Reading a minibinder interface on acetolactate synthase

A proline, followed at once by a glycine, marks the loop leading into a helix of our target, the small subunit of bacterial acetolactate synthase. Every structure and binding outcome here is a model's prediction, not a measurement.

Target: MNHVITALVENQPGVLARVVGLISGRGFNIDSLNVAPQPDATASLMTIQVLGDDRVLEQVTKQLNKLVDVVKVSDLTTKSFIEREVVMLKVAVPTAKRGELRDLVAITGAEIVAVQAKSVVVSMVGDRKKLAEFVELLKQFTILEMSRSGVIAVSSDEADRETTKRKTSPSKRGGMTK

Starting binder, 78 residues: SEEEELERALNEALEDLIAYMRYSPGGNVSLRIDEDDSFSMRFSEDLLKSPEFRAALERFLDAWQEYKAWRRRRRERS

Predicted starting complex, target first:
Amino acid sequence: MNHVITALVENQPGVLARVVGLISGRGFNIDSLNVAPQPDATASLMTIQVLGDDRVLEQVTKQLNKLVDVVKVSDLTTKSFIEREVVMLKVAVPTAKRGELRDLVAITGAEIVAVQAKSVVVSMVGDRKKLAEFVELLKQFTILEMSRSGVIAVSSDEADRETTKRKTSPSKRGGMTK
Amino acid sequence: SEEEELERALNEALEDLIAYMRYSPGGNVSLRIDEDDSFSMRFSEDLLKSPEFRAALERFLDAWQEYKAWRRRRRERS
Repeated sequence: MNHVITALVENQPGVLARVVGLISGRGFNIDSLNVAPQPDATASLMTIQVLGDDRVLEQVTKQLNKLVDVVKVSDLTTKSFIEREVVMLKVAVPTAKRGELRDLVAITGAEIVAVQAKSVVVSMVGDRKKLAEFVELLKQFTILEMSRSGVIAVSSDEADRETTKRKTSPSKRGGMTK
Repeated sequence: SEEEELERALNEALEDLIAYMRYSPGGNVSLRIDEDDSFSMRFSEDLLKSPEFRAALERFLDAWQEYKAWRRRRRERS
């Protein structure tokens, strides 16, 4: 089963390796990993796309939540969520065929980001299905390079009854509104 | 300097990682080290089953976090 997990972690040496090590050590294939800082510069969000057994992943998620410097782990796949990935392609395009490429870029909603003498760089943001279709269309031009960002995602569920305590610095104001 | 050592360690770890990914279909590394302090990666299906690749990935993650820690300390001093 394909899962998208987010892990909010403090920026301390070793925490990223511990998270990845725990997931991969339990037999999951990690398809992509994104790490980005949060507005609080002491924390980062890991977005991890994994393939594996649902029950084992539930156990892994609970173990990750107990790690030092891991604030919160969520499996977004059990919720409504929105995913995006960026692909960039460098394609061989003779000058005479640039019109065809431009038309494909316009139809698909992609973007031309650089034009060189014999090649063009294009990019697209979308979900996995849309990106796969785009790459397939561009195979008619020789693809010289392809770079994919990996998946980022957010939950689109309502706030729910999750009562998990946060591991960031405590805030006393929350104690009276439980 | 500490900066040069950390950059060397990060670059060496990244080069090792790329070497493993170069021979795997669909593998990509995208790295952003500057002010945003972010990175992302995609892996082929069986890449993380390799103990050698896992070790390389863990070295990169550690080097990345040491580099981030150094940059944080520098910003706090300025």

Each candidate edits the best binder so far, the template, and is compared with it.

1. The starting binder has no reliable pose, and so no contacts to read. How do R42P, L57E and D62N affect the bound state? It is predicted to be destabilised, and the template stays. There is still no dependable pose to explain why.

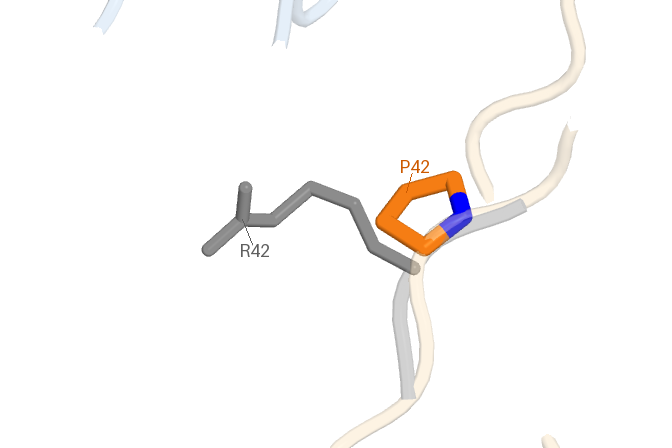
R42P, with the old binder laid onto the new pose and no target residue near enough to draw; close-ups show old side chains gray, new ones orange and target residues blue. Dashes in these pictures mark polar contacts in a single prediction; the discussion ignores those that don't recur across predictions.

2. Do S38T and F39L in the second strand, with L48M in the second helix, all still without known partners, favour binding? They are predicted to, and become the template. A pose emerges: T38 rests on target A36, M48 on I30, and L39 packs and forms a backbone hydrogen bond with V35. Strand pairing probably anchors it, though no single edit can take credit.

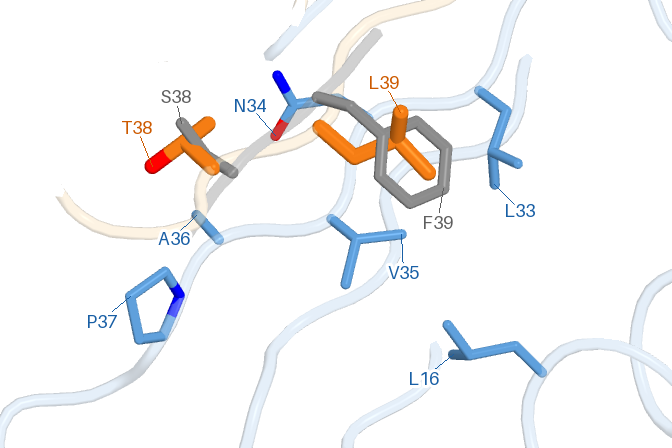
F39L and S38T with target L16, L33, N34, V35, A36 and P37.

3. E58, in the third helix, lies against target A17. Any benefit from E58L? Yes, a large predicted benefit, and we carry it forward. Leucine reaches A17, V20 and G21, a nonpolar stretch of target helix that likely suits a hydrocarbon better than a carboxylate.

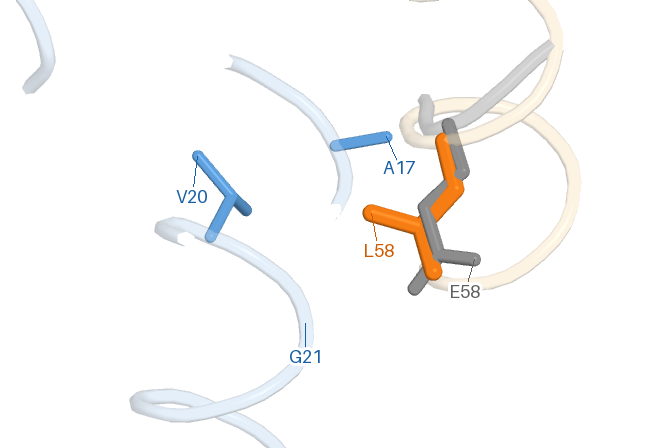
E58L with target A17, V20 and G21.

4. Y23, in the first helix, and V29, in a loop, make no lasting target contact. What do Y23R and V29S do to the bound state? It is predicted to be stabilised, so both join the template. Neither new residue holds the target either. Binder F43 gains target D31 and R42 loses G150, but these shifts offer no clear explanation.

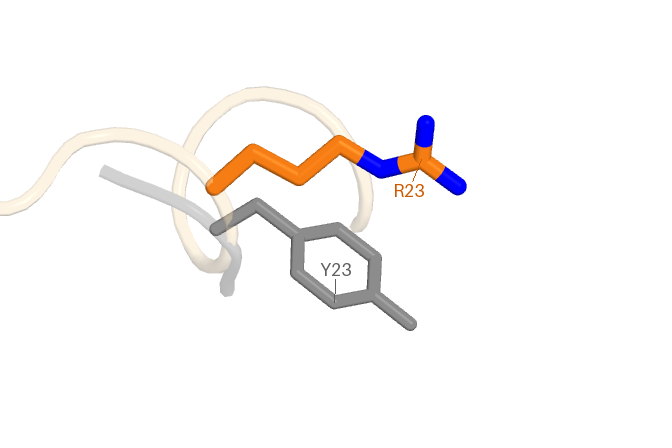
Y23R, with no target residue near enough to draw.

5. In the second strand, R42 bonds to target D31's backbone, forms a salt bridge with E85 and leans on the like-charged R148. F43 covers target I30 through L33, while R72, in the third helix, has no steady partner. Do R42K, F43W and R72Q favour binding? They disfavour it in the model, and are dropped. Lysine lacks the D31 bond and the salt bridge; tryptophan keeps the backbone pairing but packs only on I30. Either loss could matter.

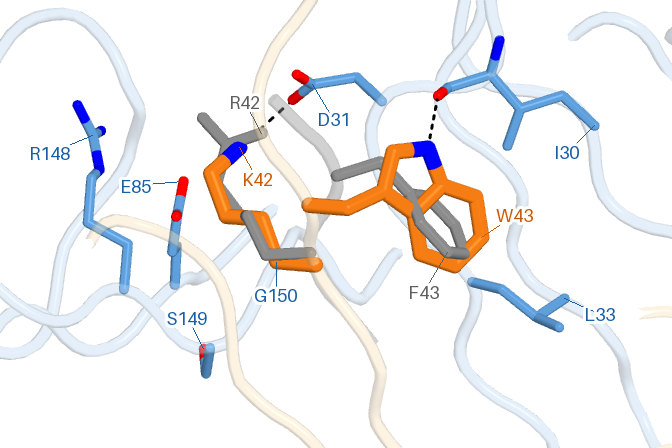
R42K and F43W with target I30, D31, L33, E85, R148, S149 and G150.

6. E45, in the second helix, grazes target N29. In the third, R54 rests on S24, and Q65 hydrogen-bonds to the backbone of Q12, G14, V15 and L16. Any benefit from E45V, R54L and Q65R? None: they are a large predicted liability, and the template stands. The pose becomes unreliable. Arginine may fit poorly where glutamine caps the target helix, but the edits are not separated.

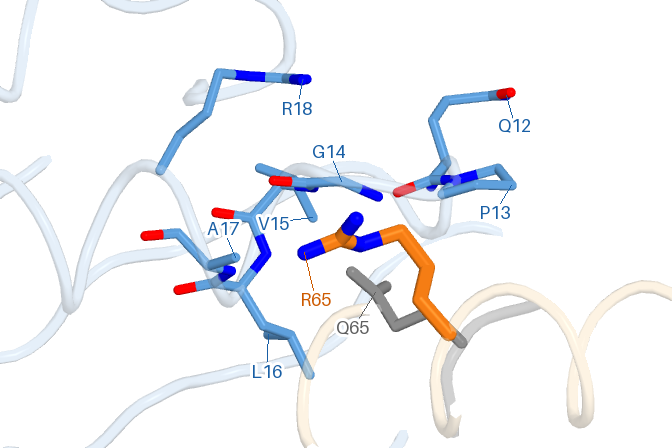
Q65R laid onto the earlier pose, with target Q12 through R18.

7. S40, in the second strand, hydrogen-bonds to target N34. In the third helix, D62 brushes G14 and A17, and E66 rests on P13. How does the bound state fare with S40H, D62M and E66R? It is predicted to be greatly destabilised, so we discard them. No trustworthy pose remains. Added bulk or a more positive charge could be responsible.

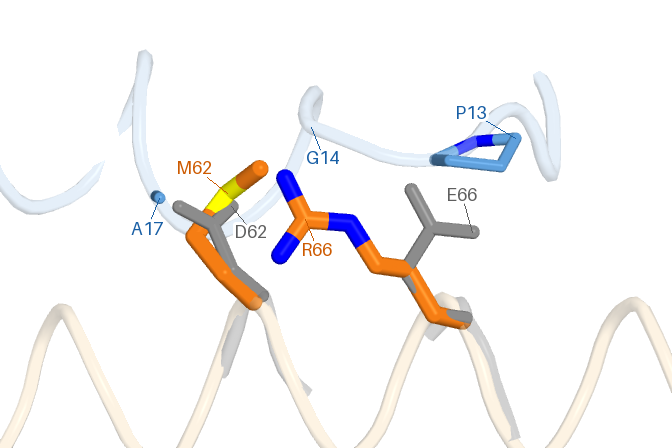
D62M and E66R laid onto the earlier pose, with target P13, G14 and A17.

8. F43 lies across target I30, D31, S32 and L33. Does F43L alone favour binding? It is predicted to disfavour it, and phenylalanine stays. Leucine preserves the backbone bond to D31 but, like tryptophan earlier, packs only on I30. The phenyl ring's particular shape seems to matter.

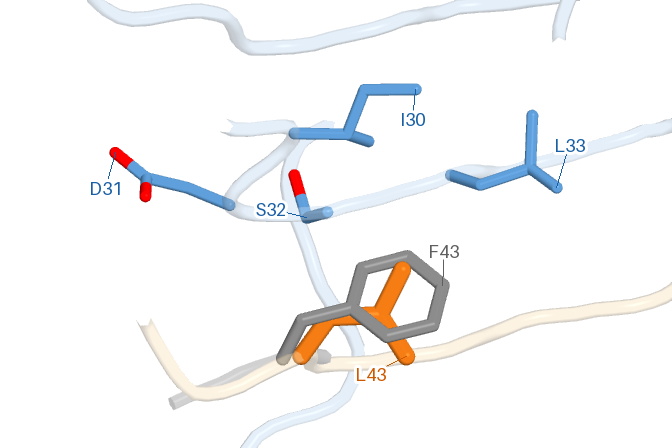
F43L with target I30, D31, S32 and L33.

9. Besides its backbone bonds, Q65 packs against target P13 and L16. Any benefit from Q65N? None; it is a predicted liability and is not kept. Asparagine still touches L16 but bonds only to Q12. The same amide, one carbon shorter, apparently cannot reach the rest of the backbone.

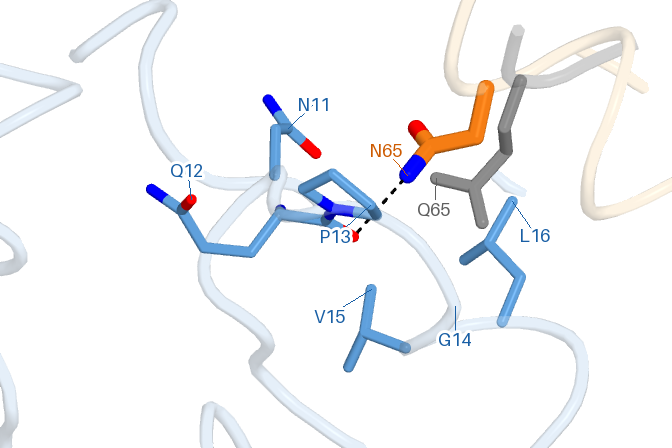
Q65N with target N11 through L16.

10. L61, in the third helix, sits against target L16, A17 and V20. What does L61F do to the bound state? The model has it destabilised, so leucine remains. The ring keeps L16 and V20 but trades A17 for L33. Both side chains are nonpolar, so the trouble is probably fit.

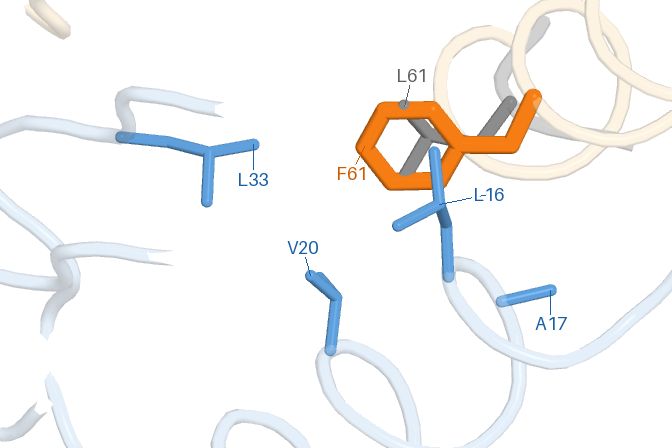
L61F with target L16, A17, V20 and L33.

11. In the second helix, E45 only skims target N29, and K49 has no steady partner. Do E45P and K49Q favour or disfavour binding? They are predicted to do neither, and the template is unchanged. P45's backbone bonds to N29, and Q49 brushes it. This edge seems to tolerate the pair without rewarding it.

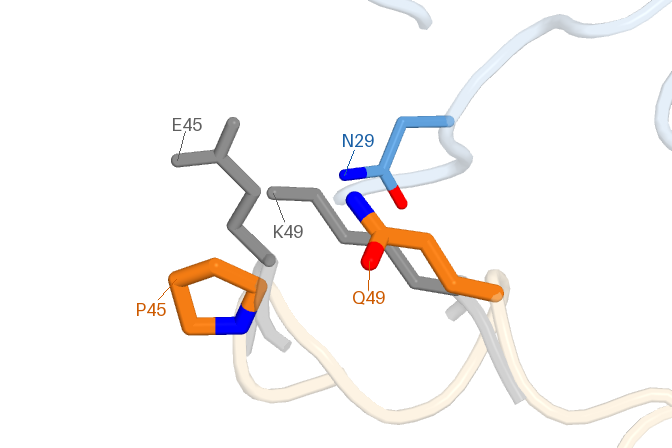
E45P and K49Q with target N29.

12. Recall that S40 bonds to target N34, E45 grazes N29, and L61 meets the target helix. Any benefit from S40Q, E45G and L61F? None: the predicted harm is large, and we pass them over. The model loses confidence in the pose. L61F alone cost less, suggesting that the longer residue at 40, the flexible glycine, or both add damage.

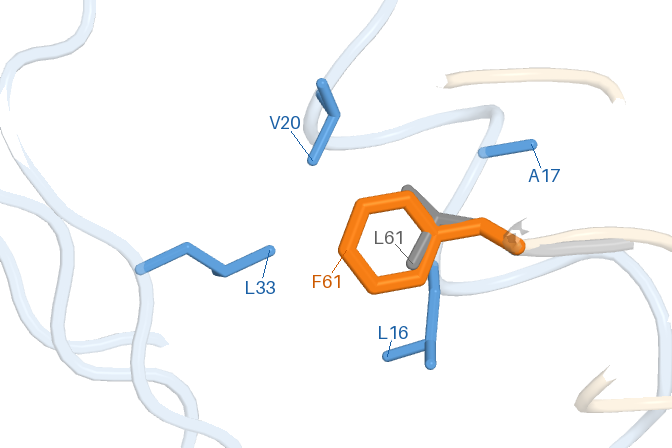
L61F laid onto the earlier pose, with target L16, A17, V20 and L33.

13. M48, in the second helix, packs against target N29 and I30. How does M48N affect the bound state? It is predicted to be destabilised, so methionine stays. Asparagine bonds to the backbone of target S24, G27 and F28, while binder D46 and L47 take over N29 and I30. The new hydrogen bonds evidently fail to repay methionine's lost packing.

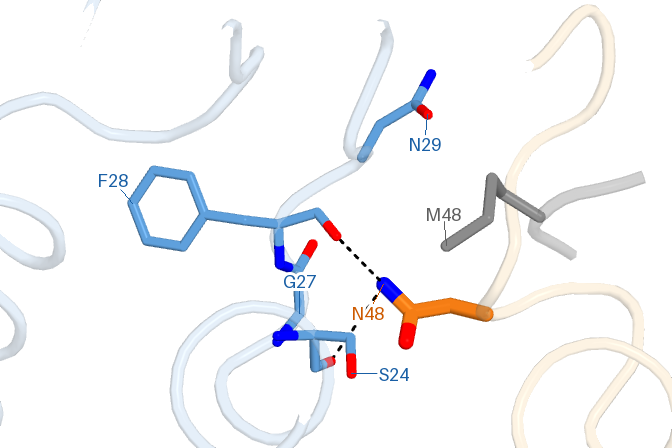
M48N, the old binder laid onto the new pose, with target S24, G27, F28 and N29.

14. L39 both pairs with and packs against target V35. Does L39E favour binding? It strongly disfavours it in the prediction, and is set aside. Both V35 contacts survive, yet binder S40 loses its bond to N34, W64 leaves L16, and E66 leaves P13. A charge in nonpolar surroundings is probably costly and unsettles the nearby interface.

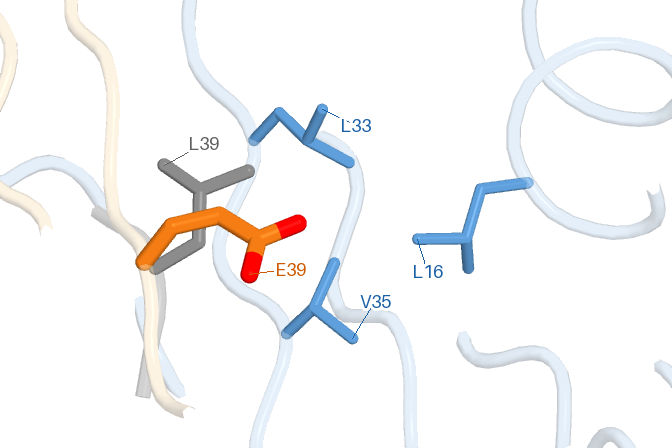
L39E with target L16, L33 and V35.

15. Loop residue N28 just reaches target M146, R42 engages D31, E85 and R148, and D62 brushes G14 and A17. Any benefit from N28F, R42K and D62A? None; this is a large predicted liability, and the template holds. F28 packs on M146 and A62 grazes A17, but lysine keeps only its likely repulsive proximity to R148, and binder Q65 slips off P13. Losing arginine's bonds is a plausible cause, though R42K is never tried alone.

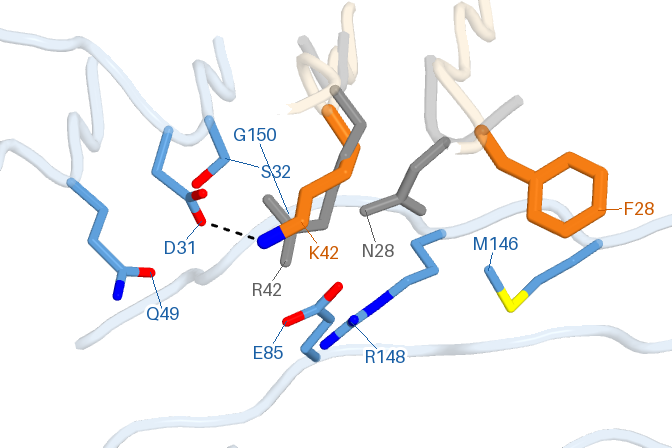
R42K and N28F with target D31, S32, Q49, E85, M146, R148 and G150.

The best design is candidate 4, carrying Y23R, V29S, S38T, F39L, L48M and E58L. It has a confident modelled interface and is predicted to bind far better than the start.

Final binder: SEEEELERALNEALEDLIAYMRRSPGGNSSLRIDEDDTLSMRFSEDLMKSPEFRAALLRFLDAWQEYKAWRRRRRERS

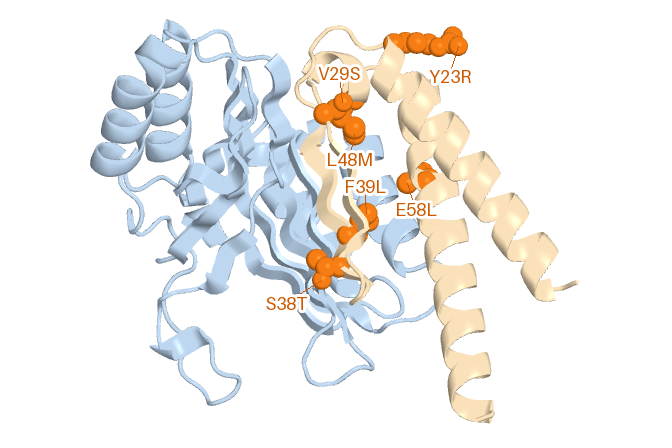
The final complex, target pale blue and binder pale orange, with side chains that differ from the start as orange spheres.

So what does this target want? The predictions favour a binder strand whose residues 39, 41 and 43 pair with target V35, L33 and D31, with leucine at 39 and phenylalanine at 43. They favour leucines at binder 58 and 61 against the target helix, methionine at 48 against I30, and glutamine at 65 reaching the backbone around P13. On weaker evidence from combined edits, they favour serine at 40 for N34 and arginine at 42 for E85. They argue against glutamate at 39 or 58, shorter side chains at 48 or 65, leucine at 43, and a ring at 61.